A binder for this methyltransferase faced a surface of mixed chemistry. Leucine, methionine and alanine side chains lay among histidines and aspartates, spread over strands, loops and a helix. Covering nonpolar groups is generally favorable, whereas burying polar ones strips away their water and carries a cost unless they find new partners. All structures and outcomes described here were predicted by a model, and none was measured in an experiment.

Target sequence: MNTGNDSPQRHGDPTQAPSSWWIAMLGHTLHWALLRERESGTAEVLDHDGNLHAYDSIDTARSMLLDAGYVEFDGLDEDDALERGFSLDELAPPRASSDAGLVGLMSVTLGRRA

Starting design, a helical minibinder of 71 residues: SGNPLENLINLIILENIIEDEKLSYEEKIEAFKELAKKVGIDEAELTKKDQKMPISMIYHHYARIIKEALQ

Each candidate was made by mutating the parent sequence, meaning the best binder design so far, and was compared with it.

## Candidate 1: Arg64→Pro

Arg64, in the binder's fourth helix, formed a hydrogen bond to the backbone of target Leu66. With proline there, computed binding went down, and the mutation was dropped. The model could not place the binder reliably. Proline lacks the amide hydrogen that a helix needs, so it probably disturbed the segment that carried much of the interface.

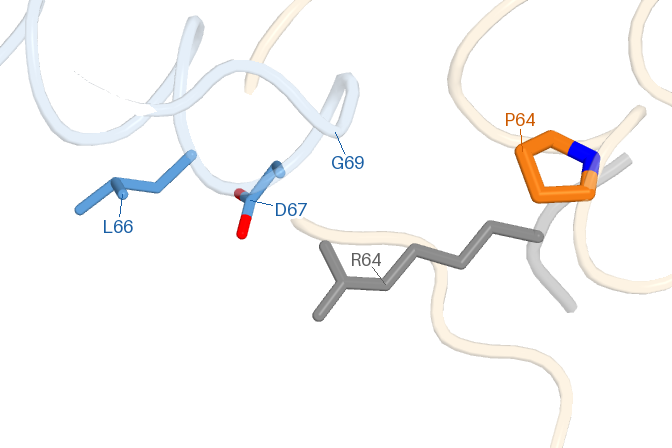
Arg64→Pro near target Leu66, Asp67 and Gly69, with the old side chain in gray, the new one in orange and target residues in blue. Throughout, dashed lines are the polar contacts of just the one model drawn; only those that persist from model to model count as bonds in the text.

## Candidate 2: Lys49→Gln

In the binder's third helix, Lys49 lay against target Asp67 and formed a salt bridge with it. Glutamine left predicted affinity about the same, so lysine stayed. The neutral side chain still touched Asp67, and binder His60 gained packing against target His31. The salt bridge apparently added little, as is common when water competes for both charges.

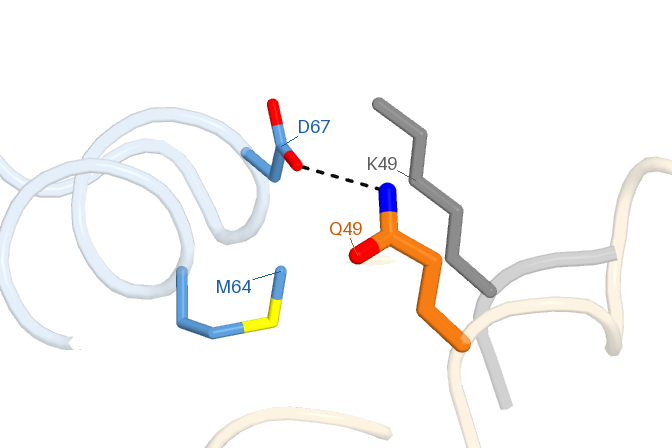
Lys49→Gln beside target Met64 and Asp67.

## Candidate 3: Lys49→Arg

The same lysine, the partner of target Asp67, next became arginine. Computed binding held steady, and the parent sequence stood. Arginine preserved both packing and salt bridge, while binder His60 again settled against target His31. The two long cations seemed interchangeable here.

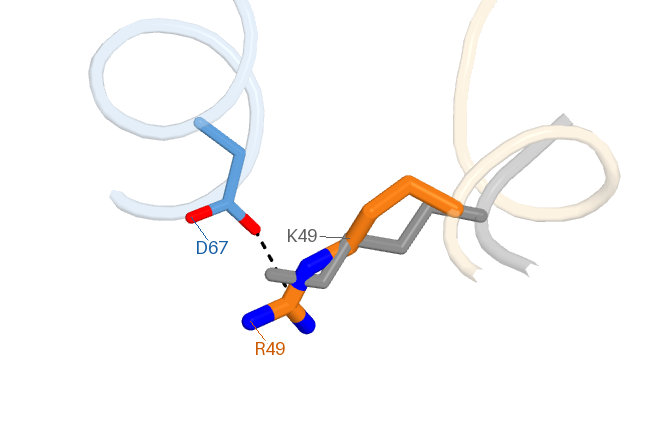
Lys49→Arg beside target Asp67.

## Candidate 4: Glu34→Lys

Glu34, in the binder's second helix, had no lasting contact with the target. Reversing its charge made no appreciable difference to predicted affinity, and glutamate was retained. Lysine found no steady partner either, which suggested that the position lay outside the interface.

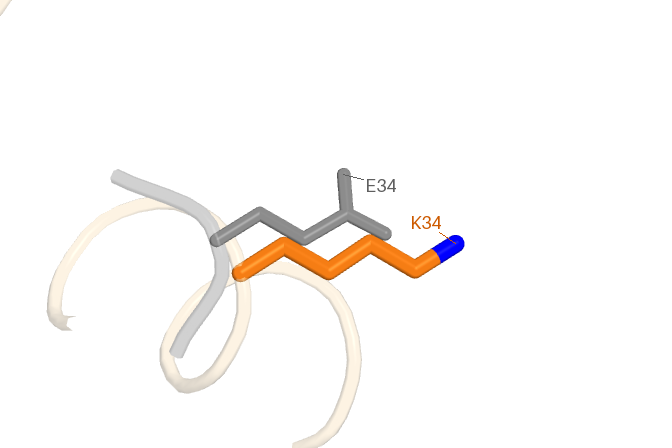
Glu34→Lys, with no target residue near enough to be drawn.

## Candidate 5: His61→Tyr

His61, on the binder's fourth helix, formed a hydrogen bond to the backbone of target Asp67. With tyrosine, computed binding went up sharply, and this candidate became the parent sequence.

Tyr61 rested against target Ala68 without the old hydrogen bond, and binder His60 lost its contact with target Leu26. One plausible reading was that histidine's bond had not repaid the cost of taking its polar ring out of water, while tyrosine offered the alanine methyl group more nonpolar surface.

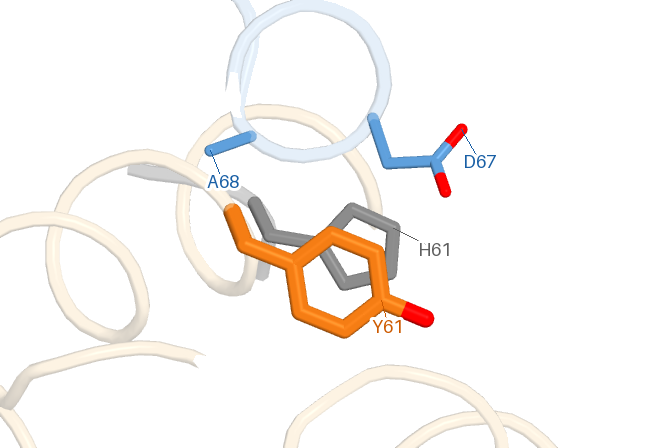
His61→Tyr next to target Asp67 and Ala68.

## Candidate 6: Lys52→Glu and Met53→Gly

The backbone of binder Lys52 made a hydrogen bond to target Tyr55, and Met53, in the following loop, lay over target Asp67 and Ala68. Predicted affinity was far lower after the double mutation, which was discarded.

No dependable bound structure emerged. Glycine removed a packing side chain and may have loosened the loop, while glutamate brought negative charge toward a site containing several aspartates. Either or both could have been responsible.

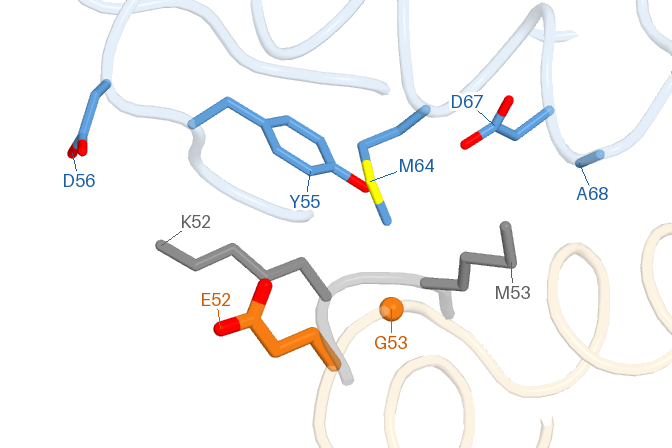
Lys52→Glu and Met53→Gly with target Tyr55, Asp56, Met64, Asp67 and Ala68.

## Candidate 7: Lys49→Arg

With Tyr61 now in the binder, Lys49 still paired with target Asp67 and was again replaced by arginine. Computed binding was essentially unchanged, and lysine remained. Arginine reproduced the packing and salt bridge, consistent with a tolerant position.

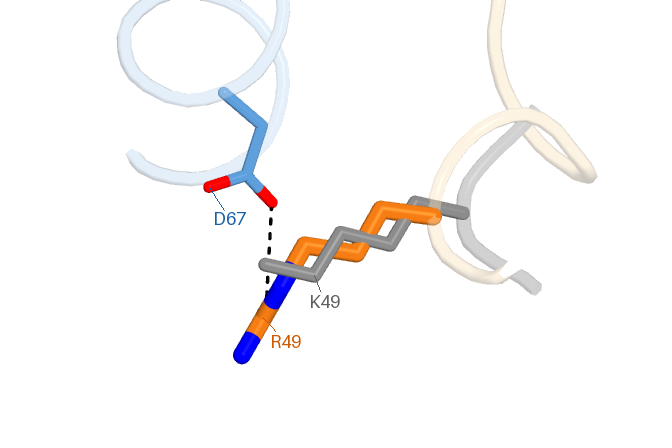
Lys49→Arg alongside target Asp67.

## Candidate 8: Lys49→Tyr and Pro54→Leu

This pair replaced the lysine facing target Asp67 and the loop proline resting on target His53. Computed binding went down steeply, and neither mutation was kept.

The binder's placement became uncertain. Since glutamine had shown the charge at position 49 to be dispensable, the lost salt bridge was an unlikely sole cause. Proline may have shaped the loop leading into the fourth helix, though tyrosine's bulk could also have interfered.

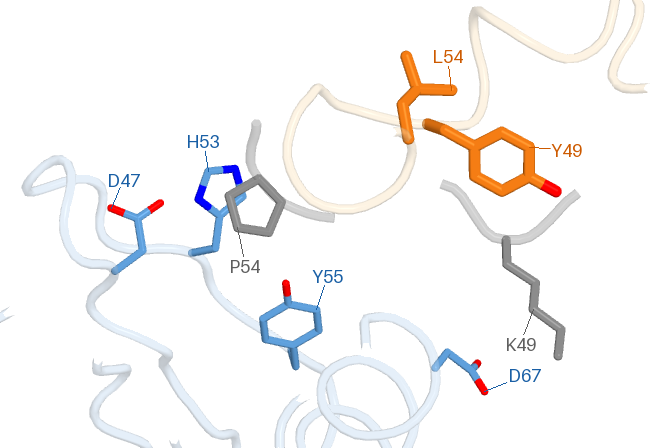
Lys49→Tyr and Pro54→Leu, laid onto the earlier design's pose, with target Asp47, His53, Tyr55 and Asp67.

## Candidate 9: His60→Ile

From the binder's fourth helix, His60 touched target Ala24, Met25 and Tyr70 and formed a hydrogen bond to target His31. Predicted affinity was higher with isoleucine, which joined Tyr61 in the parent sequence.

Ile60 fitted against target Ala24, Leu26, His31 and Tyr70, a largely nonpolar patch that probably suited a hydrocarbon better than a polar ring. Binder Tyr59 took over hydrogen bonding to target His31. Elsewhere, binder Pro54 reached target Met64 and binder Met57 reached target Asp47, while binder Ala63 eased away from target Leu26.

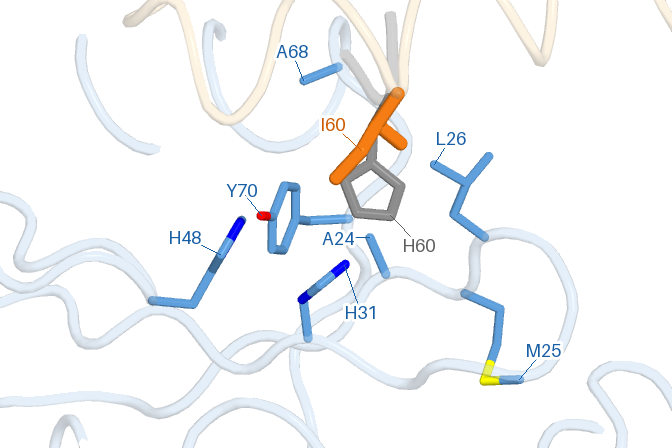
His60→Ile among target Ala24, Met25, Leu26, His31 and Tyr70.

## Candidate 10: Met57→Phe and Tyr61→His

Met57, also on the binder's fourth helix, sat among target Asp47, Met64, Leu65 and Tyr70, while binder Tyr61 covered target Ala68. Changing both gave much lower predicted affinity, so the parent sequence was retained.

Phe57 contacted target Met64, Leu65, Ala68 and Tyr70. His61 regained its bond to the backbone of target Asp67 and also touched Ala68. Binder Lys52 lost its backbone bond to target Tyr55, and binder Ile60 left target His31. Candidate 5 made histidine's return the likelier cause, although this pair could not separate the two mutations. If so, merely touching Ala68 was not enough.

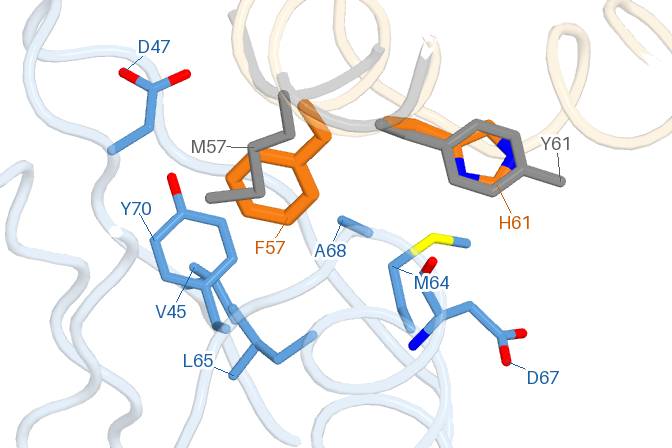
Met57→Phe and Tyr61→His with target Asp47, Met64, Leu65, Asp67, Ala68 and Tyr70.

## Candidate 11: Met57→Leu and Ala63→Leu

Leucine replaced both binder Met57, with its contacts to target Asp47, Met64, Leu65 and Tyr70, and binder Ala63, which only grazed target Leu26. Computed binding went down by a wide margin, and the pair was set aside.

There was no trustworthy complex to inspect. Branched leucine may have fitted poorly where flexible methionine had lain, or the larger residue at position 63 may have crowded its neighbors.

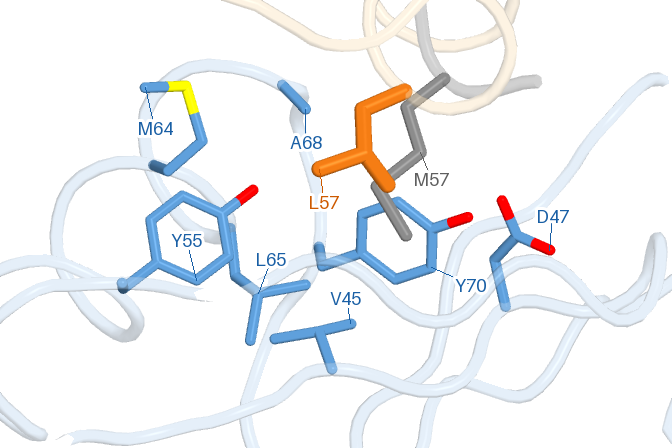
Met57→Leu among target Val45, Asp47, Met64, Leu65 and Tyr70.

## Candidate 12: Arg64→Ile

Binder Arg64 now formed a hydrogen bond to the backbone of target Asp67 and leaned on target Gly69. Isoleucine gave similar predicted affinity and was not adopted. It only brushed target Ala68 and Gly69, so arginine's contacts appeared expendable. This supported the inference that proline had acted through the helix backbone in candidate 1.

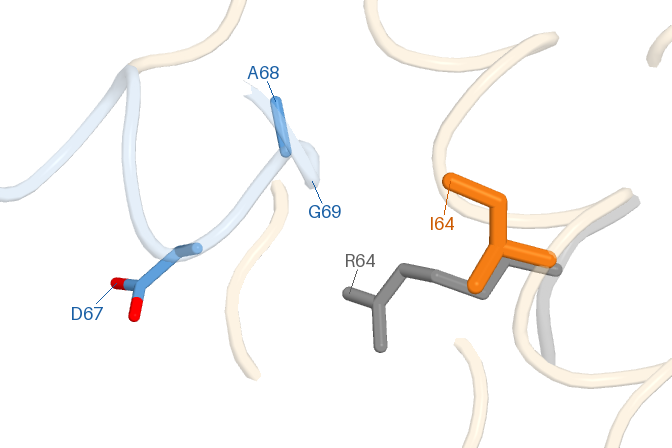
Arg64→Ile near target Asp67, Ala68 and Gly69.

## Candidate 13: Tyr59→Ile and Tyr61→Arg

Two tyrosines on the binder's fourth helix changed together. Tyr59 had touched target Leu26 and formed a hydrogen bond to target His31, and Tyr61 had rested on target Ala68. Computed binding went up, and both mutations entered the parent sequence.

Ile59 kept the Leu26 contact and Arg61 kept the Ala68 contact. In the binder's first helix, Glu15 gained a hydrogen bond to target His28 and Ile18 reached target Gly27, while binder Ile60 lost touch with target His31. The smaller residue at 59 may have let the first helix approach, and arginine's methylene groups may have stood in for the ring at 61. Neither mutation was tested alone, so the credit belonged to the pair.

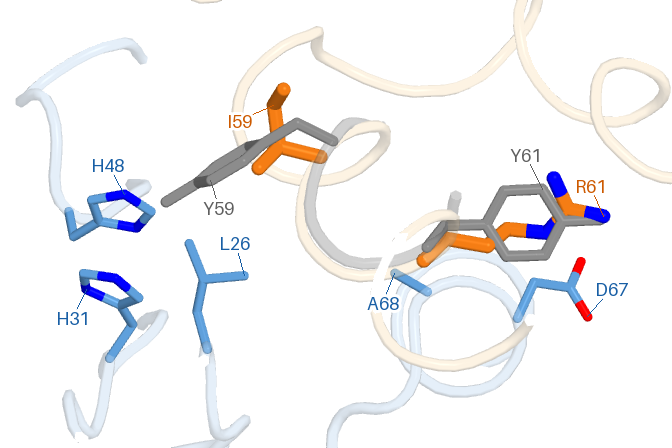
Tyr59→Ile and Tyr61→Arg with target Leu26, His31, His48, Asp67 and Ala68.

## Candidate 14: Ile18→Tyr

Ile18, in the binder's first helix, lay against target Leu26 and Gly27. Predicted affinity was far lower with tyrosine, so isoleucine stayed.

Tyr18 kept Leu26 and made a hydrogen bond to target His31, but lost Gly27. The bond between binder Glu15 and target His28 disappeared, as did the contacts of binder Met53 with target Met64 and Asp67. Binder Lys49, Pro54 and Arg61 picked up target Met64, Asn51 and Asp67, respectively. Such scattered changes suggested that the large ring had shifted the whole binder, at a cost the new hydrogen bond could not cover.

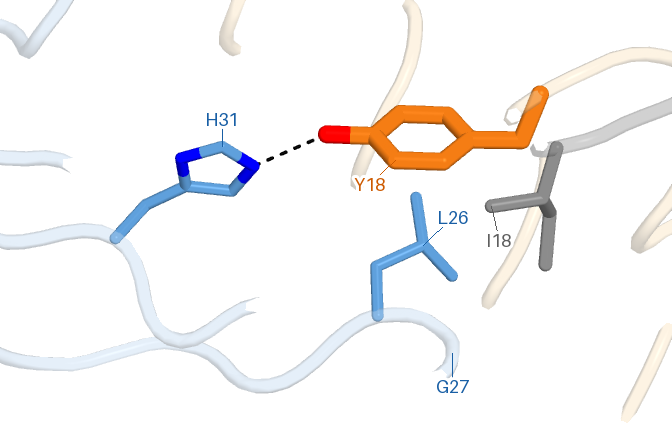
Ile18→Tyr beside target Leu26, Gly27 and His31.

## Candidate 15: Met57→Phe

Binder Met57, still among target Asp47, Met64, Leu65 and Tyr70, was now mutated alone. Computed binding stayed level, and methionine was kept.

Phenylalanine held those contacts and added target Val45 and Ala68, so the pocket seemed to accept a ring without rewarding it. That pointed further toward His61 as the liability in candidate 10, although the parent sequence had changed in between.

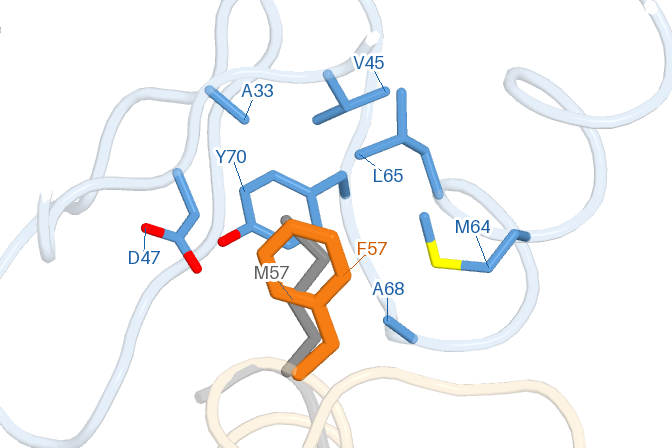
Met57→Phe surrounded by target Val45, Asp47, Met64, Leu65, Ala68 and Tyr70.

## Candidate 16: Lys52→Ile

At the end of the binder's third helix, Lys52 by now made only glancing contact with target Tyr55 and Met64. Predicted affinity hardly moved with isoleucine, which was not carried forward.

Ile52 settled on target Met64, and the backbones of binder Arg61 and target Ala68 formed a hydrogen bond. Binder Met57 gained target Ala68 but lost Asp47, Met64 and Leu65. The gains and losses may have canceled.

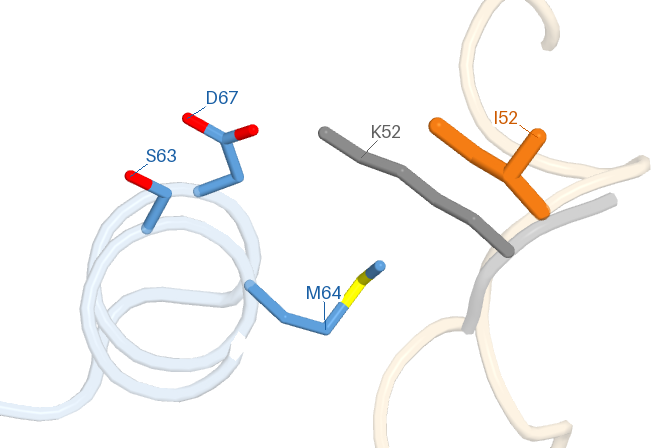
Lys52→Ile near target Ser63, Met64 and Asp67.

## Candidate 17: Tyr25→Asn

Tyr25, in the binder's second helix, met target Asp49 through packing and a hydrogen bond. Asparagine left computed binding about where it was, and the parent sequence stood. The shorter side chain scarcely reached Asp49. Binder Glu15 also lost its bond to target His28, and binder Arg64 its contact with target Gly69, implying that these loop contacts contributed little.

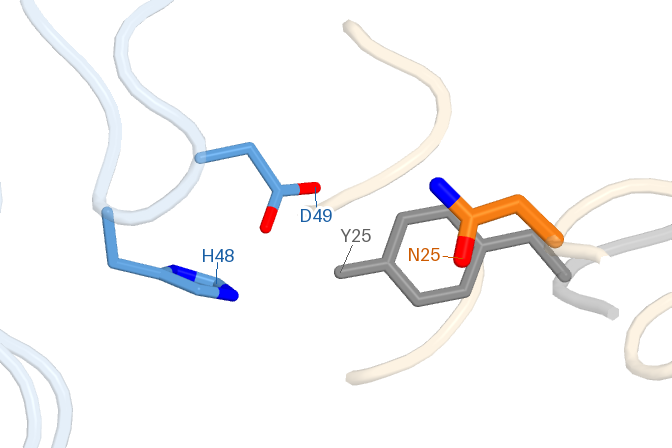
Tyr25→Asn beside target His48 and Asp49.

## Candidate 18: Glu21→Asp

Glu21 lay in a binder loop with no persistent target partner. Shortening it to aspartate gave comparable predicted affinity, and glutamate remained. Aspartate kept the charge and likewise made no stable contact, which probably explained the indifference.

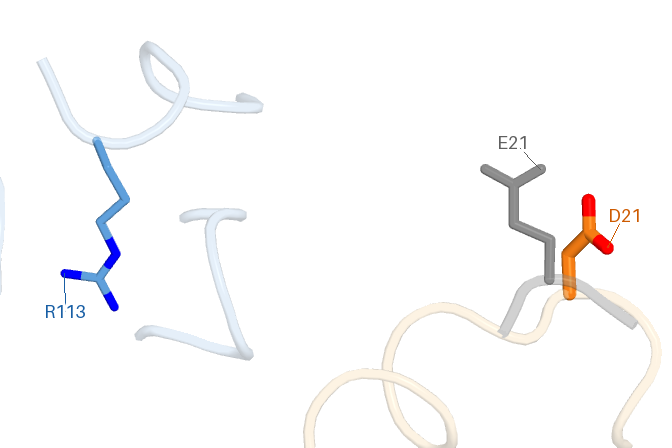
Glu21→Asp with target Arg113.

## The best design and what the predictions favored

Candidate 13 was the best overall. It differed from the start by Tyr59→Ile, His60→Ile and His61→Arg, the last by way of tyrosine. Its predicted affinity was far higher than that of the starting design, and its interface was modelled with confidence.

Final sequence: SGNPLENLINLIILENIIEDEKLSYEEKIEAFKELAKKVGIDEAELTKKDQKMPISMIIIRYARIIKEALQ

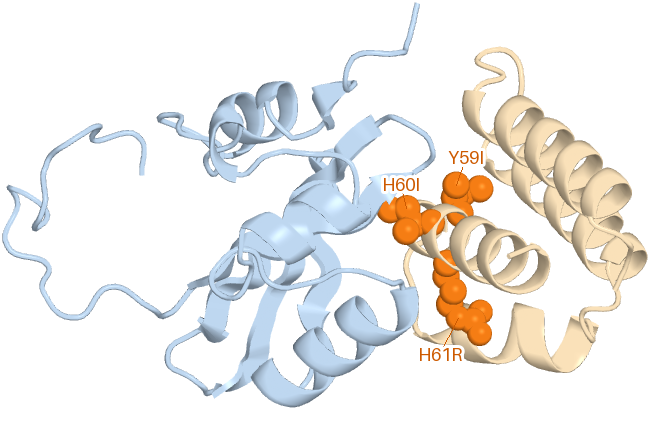
The whole final complex, with the target in pale blue, the binder in pale orange and side chains that differ from the start as orange spheres.

The predictions favored an intact fourth helix presenting nonpolar surface. That meant methionine or phenylalanine at 57 against target Met64, Leu65 and Tyr70, and isoleucine at 60 against target Ala24, Leu26 and Tyr70. Over target Ala68, position 61 did better with tyrosine than histidine, and better again with arginine accompanied by Ile59. Isoleucine at 18 helped cover target Leu26 and Gly27, while the binder's Met53 and Pro54 loop lay against the target helix.

The polar side-chain contacts at binder positions 25, 49 and 64 could each be given up with little change in computed binding. The predictions argued against proline at 64, tyrosine at 18 and histidine at 61. On the evidence of paired mutations only, they also favored leaving Met53 and Pro54 in place and avoiding leucines at 57 and 63 together.